Q: The starting design is a 94-residue minibinder: NEAEEFLKLFEEIKKEIDEKAEDPKFIKKVIFTFSDALKKYQQEMSEKEFKEASRKLGKLLQIASEIGKDKKAPKKFVKVAKELIKLLEKILNR

Its target is an AraC-type arabinose-binding/dimerisation domain-containing protein from Bacillota, possibly just one domain of it: MVEQIFKLTGGNDKVVEKVILDENLHYMHVIINQSDGFPEHFTNAVVYMTVVRGIVSLKLSDQDYYAYPAGTVLKIPINTKMVLNNFNPETLELILIKAPPPAELPE

How does the binder sit?

A: It lays two helices across the target's strands and loops. From helix 2, K28 and F32 touch target P89, S35 meets target I55, L38 and K39 rest on target P69, and Q42 hydrogen-bonds to the backbone of target A70. Helix 3 follows the target from Y65 to P69 and also covers its F87. Every structure and outcome here comes from a prediction model, with no measurement of binding.

Q: Call the best design so far the template. What happens when it takes the swaps S54D and R55Y?

A: S54 hydrogen-bonds to the backbone of target A67 and touches target Y68, while R55 lies against target Y66. The pair is predicted to be severely damaging. The model cannot place this mutant reliably. Aspartate may be a poor substitute for a hydroxyl so near the target's backbone, though the tyrosine could also be responsible.

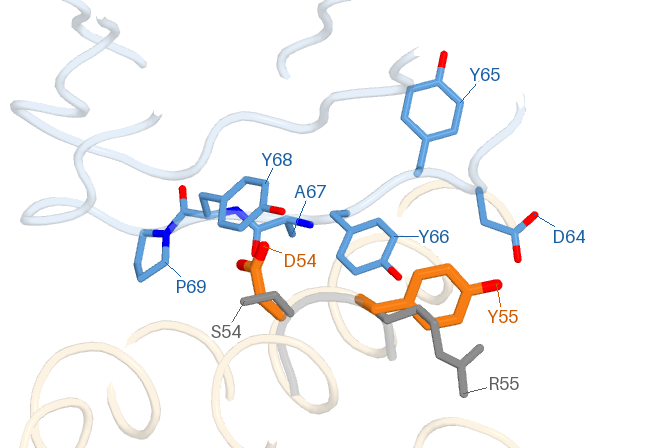
S54D and R55Y laid onto the earlier pose near target Y66, A67 and Y68, with old side chains gray, new ones orange and target residues blue. Throughout, dashed lines are the polar contacts of just the one model drawn; some don't hold up in repeat predictions, and the text doesn't count them.

Q: What about L61I?

A: L61 sits against target F87. The swap is predicted to be tolerated, with no real gain, so the template stays. Isoleucine keeps that contact and adds target N88, suggesting that either hydrophobic shape can cover the ring.

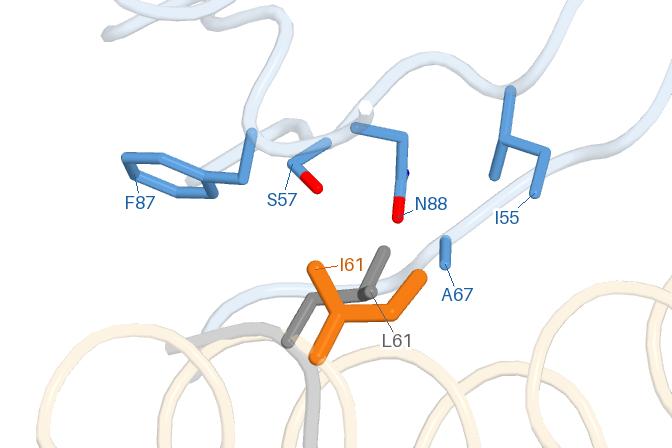
L61I beside target I55, F87 and N88.

Q: And K39M?

A: K39 leans on target P69. By the model, this mutant is about as likely to bind, and it is not kept. Methionine touches target P69 and A70, so the lysine's charge seems dispensable here.

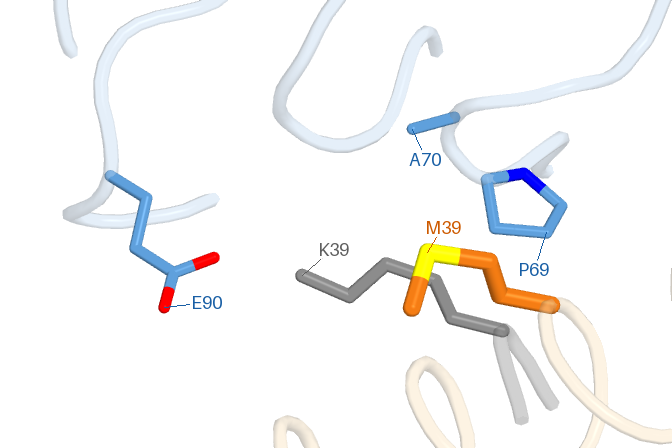
K39M with target P69, A70 and E90.

Q: How do F50A and R55I fare together?

A: F50 spans target Y68, P69 and T72, and R55 contacts target Y66. The model makes this mutant far less likely to bind. No dependable pose emerges. Shrinking the ring to a methyl group probably strips away hydrophobic contact, but that cannot be separated from the effect of R55I.

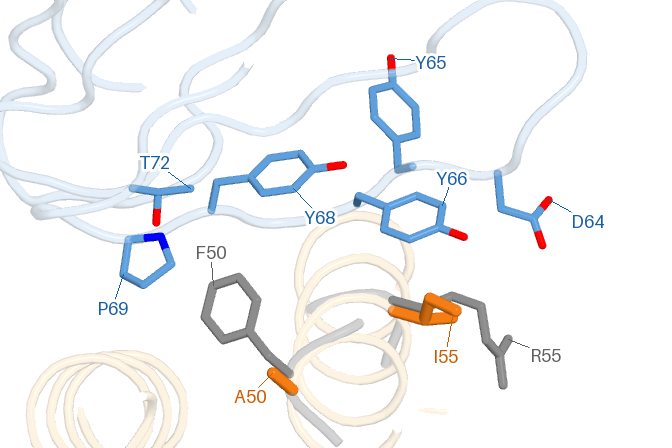
F50A and R55I near target Y66, Y68, P69 and T72.

Q: What comes of F32Y with K39A?

A: Both original residues touch target prolines, F32 at P89 and K39 at P69. The swaps are predicted to be tolerated, leaving the template as it is. Y32 hydrogen-bonds to target E90, binder K28 gains a salt bridge to the same glutamate, and A39 still reaches target P69. Those polar bonds may only repay the cost of displacing water.

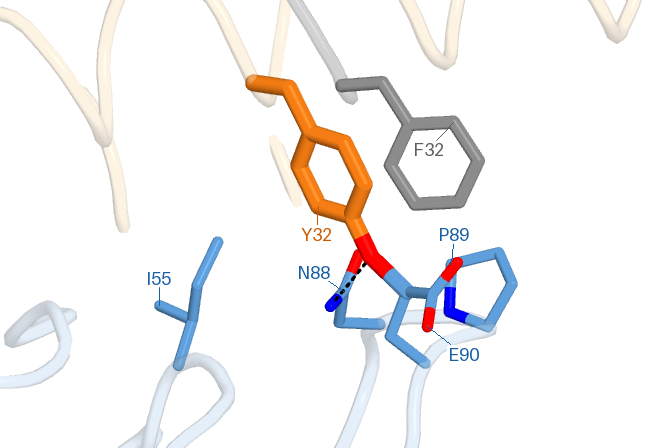
F32Y next to target N88, P89 and E90.

Q: Suppose the swaps are K28S and I31V.

A: K28 rests on target P89, and I31 only grazes target N88. The modelled likelihood of binding hardly moves, and neither swap is kept. S28 has no consistent partner, while V31 remains marginal, so the lysine's contact appears to matter little.

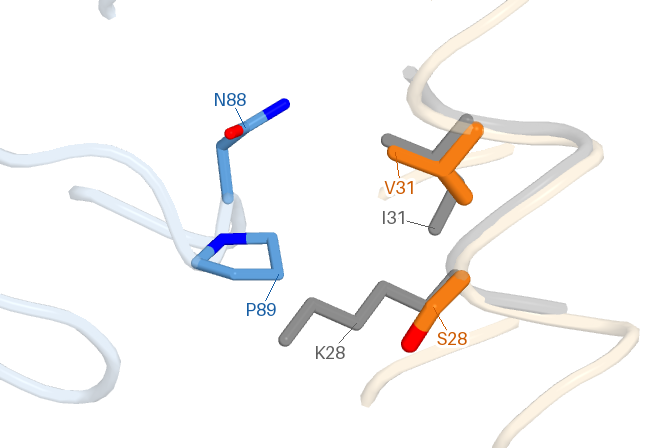
K28S and I31V with target N88 and P89.

Q: What does K51R do?

A: K51 just brushes target Y66. Arginine is predicted to be tolerated, without displacing the template. It makes the same faint contact, as might be expected when one long, positive side chain replaces another at the fringe.

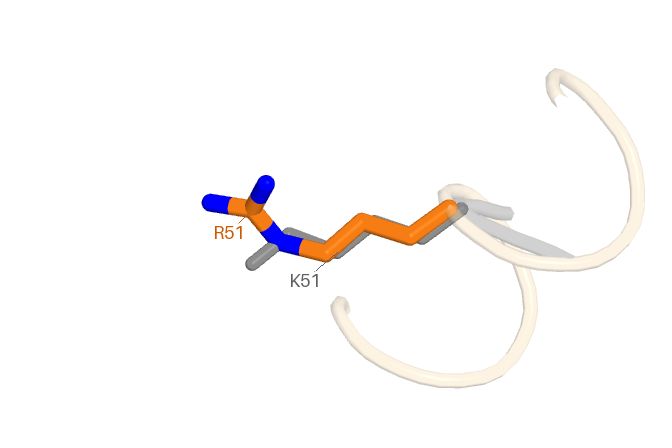
K51R, with no target residue near enough to be drawn.

Q: And G58V?

A: G58 faces target Y65, Y66 and A67, scarcely touching them. This mutant is less likely to bind, by the model. Valine contacts all three plus target F87, and binder K51 and R55 gain contacts, but binder S54 loses target Y68. A side chain here may nudge helix 3 out of its close fit, so more contact need not mean a better design.

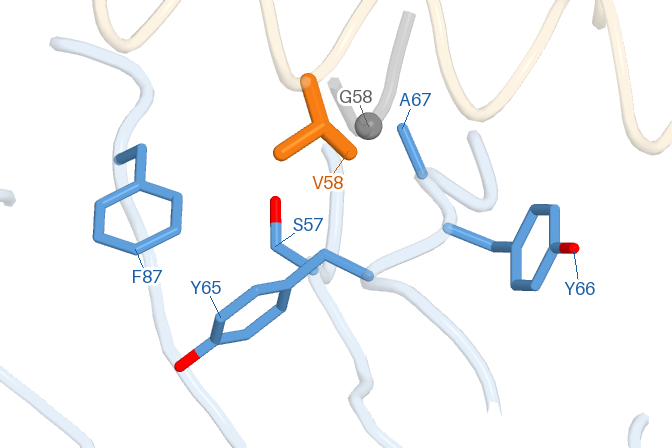
G58V facing target Y65, Y66, A67 and F87.

Q: How about K28Q with S35F?

A: K28 touches target P89, and S35 sits against target I55. The combination is predicted to be highly damaging. It yields no trustworthy placement. Since position 28 has already accepted serine, crowding by the phenylalanine is the likelier cause, though that remains an inference.

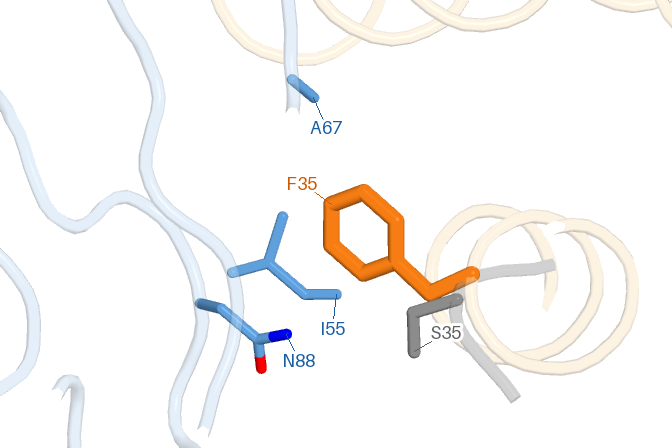
S35F near target I55, A67 and N88.

Q: What happens with R55H and Q62E?

A: R55 lies on target Y66, and Q62 on target Y65. Together the swaps are predicted to be advantageous, and this mutant becomes the template. Both tyrosine contacts survive, H55 adds a hydrogen bond to target D64, and binder K39 picks up target A70. Histidine may suit this spot by offering both a flat ring and a polar nitrogen, but neither swap can be credited alone.

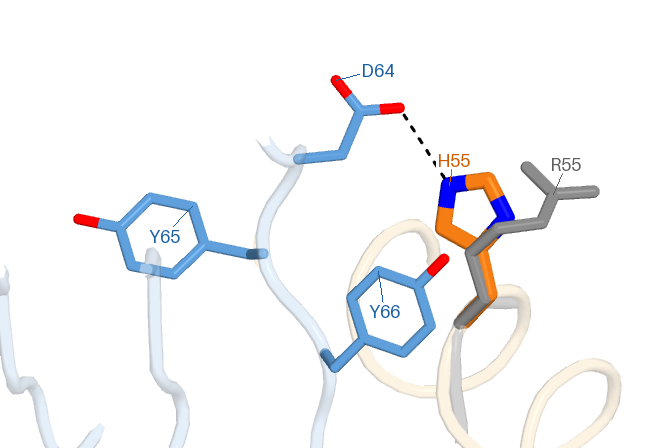
R55H beside target D64, Y65 and Y66.

Q: What does G58S do on that template?

A: Again the glycine only skims target Y65, Y66 and A67. With serine, the model finds binding far less likely. S58 presses on all three, and binder S54, H55 and L61 gain contacts, while binder E62 loses target Y65. As with valine, there seems to be too little room, although the contacts don't explain so large a penalty for so small a residue.

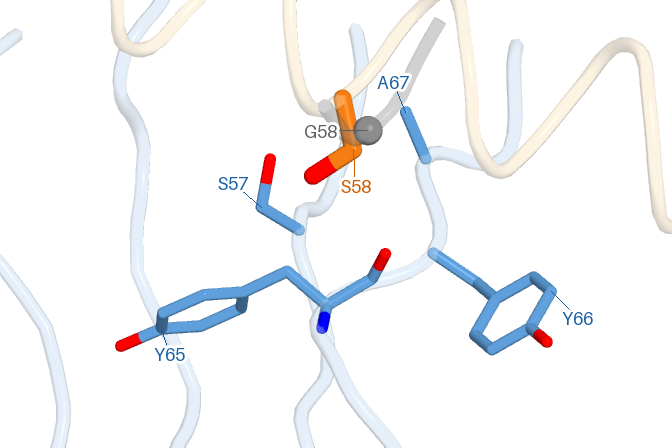
G58S opposite target Y65, Y66 and A67.

Q: And S35T?

A: S35 contacts target I55. By the model, the threonine mutant is more likely to bind, and it takes over as template. T35 stays on target I55. Relative to the previous template, binder F32 gains target P89, while binder K39 loses target A70 and binder L61 loses target I55. The extra methyl group plausibly fits the hydrophobic isoleucine more snugly without adding much bulk.

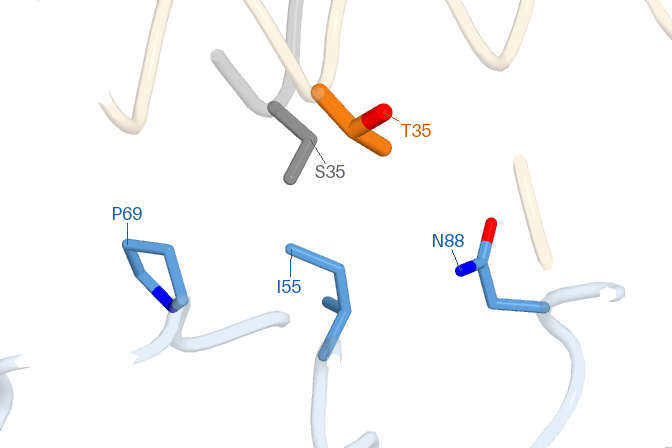
S35T with target I55, P69 and N88.

Q: What if T35N is paired with F50N?

A: T35 meets target I55, and F50 covers target Y68, P69 and T72. These swaps are predicted to be very damaging. N35 still touches target I55, but N50 holds no lasting contact. Along helix 2, F32 and L38 leave their target prolines and Q42 loses its hydrogen bond. A short polar amide probably cannot replace the ring, though T35N may share the blame.

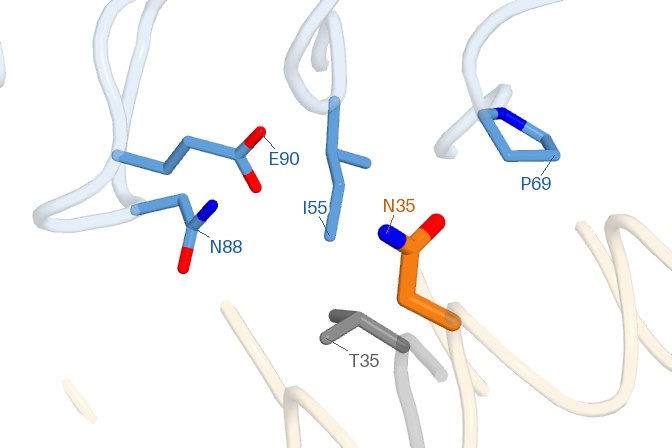
T35N near target I55, P69, N88 and E90.

Q: How does a mutant with L57Y and E62R compare?

A: L57 rests on target A67, and E62 on target Y65 and F87. It is much less likely to bind, according to the model. The new residues keep those partners and Y57 adds target I55, but binder L61 and S65 come off target F87, and binder L38 off target P69. The larger tyrosine may prop the surfaces apart, or the charge reversal may contribute.

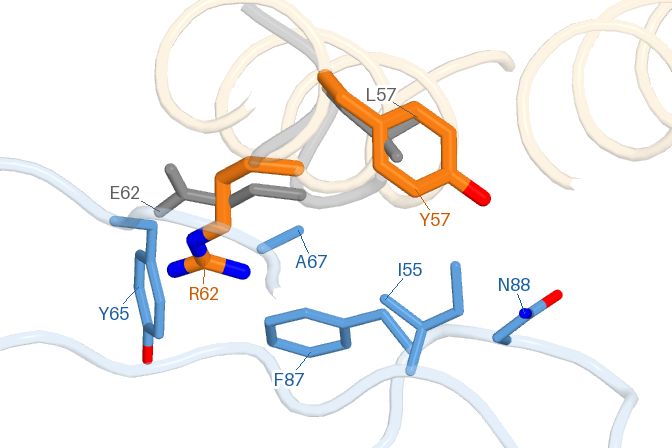
L57Y and E62R among target I55, Y65, A67 and F87.

Q: What about L38F?

A: L38 lies against target P69. Phenylalanine is predicted to be advantageous and joins the template. It keeps the same partner, while binder S54 shifts from target Y68 to Y66. Aromatic rings often stack well on proline, which may account for the gain.

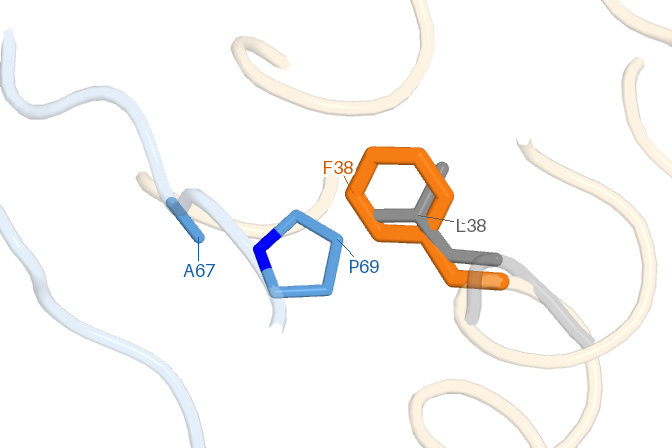
L38F beside target A67 and P69.

Q: And I31R?

A: I31 makes only glancing contact with target N88 and P89. The swap is predicted to be damaging and is dropped. Arginine settles against target P89, which doesn't explain the decline. Perhaps a hydrophobic residue here helps support the binder's own fold.

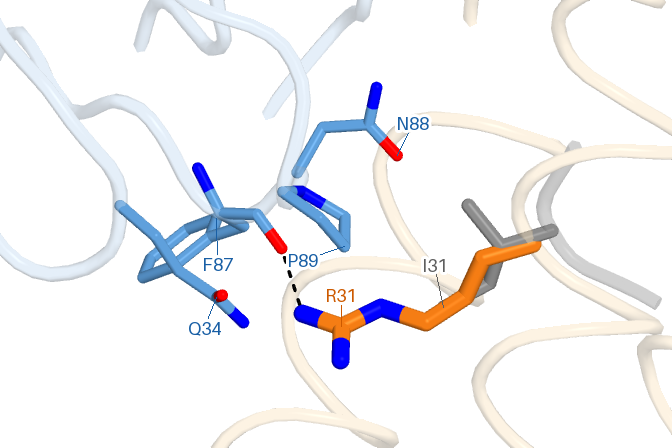
I31R near target F87, N88 and P89.

Q: Which design comes out best overall?

A: The template carrying S35T, L38F, R55H and Q62E. By the model, it is far more likely to bind than the starting design, and its interface is predicted with confidence. Its sequence is: NEAEEFLKLFEEIKKEIDEKAEDPKFIKKVIFTFTDAFKKYQQEMSEKEFKEASHKLGKLLEIASEIGKDKKAPKKFVKVAKELIKLLEKILNR

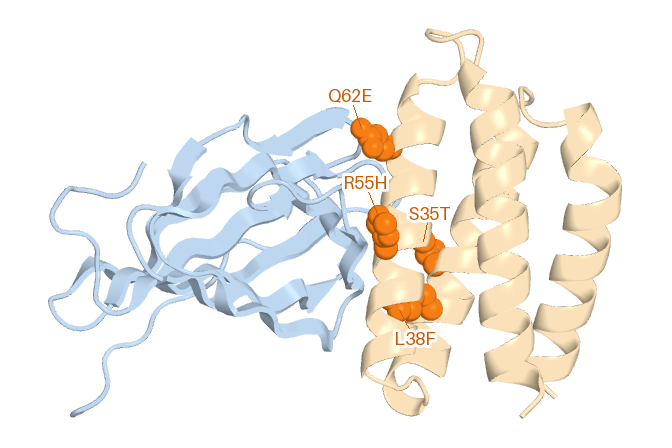
The whole final complex, with the target pale blue, the binder pale orange and the side chains from S35T, L38F, R55H and Q62E as orange spheres.

Q: So what does this target want from a binder?

A: The predictions favor aromatic cover around target P69, supplied by binder F38 and F50, and a compact threonine at binder position 35 against target I55. Binder Q42 and S54 provide hydrogen bonds to the target's backbone at A70 and A67. On helix 3, the favored pattern is leucine at 57 over target A67, glycine at 58, and leucine or isoleucine at 61 over target F87. Binder H55 and E62 are favored as a pair along target D64, Y65 and Y66. Binder positions 28, 32, 39 and 51 look more forgiving.

The clearest things to avoid in the binder are a side chain at 58 and arginine at 31. Paired swaps also warn, less directly, against removing the ring at 50, putting aspartate at 54, or placing large aromatics at 35 and 57. Throughout, the model seems to reward a close fit of both helices more than extra contacts.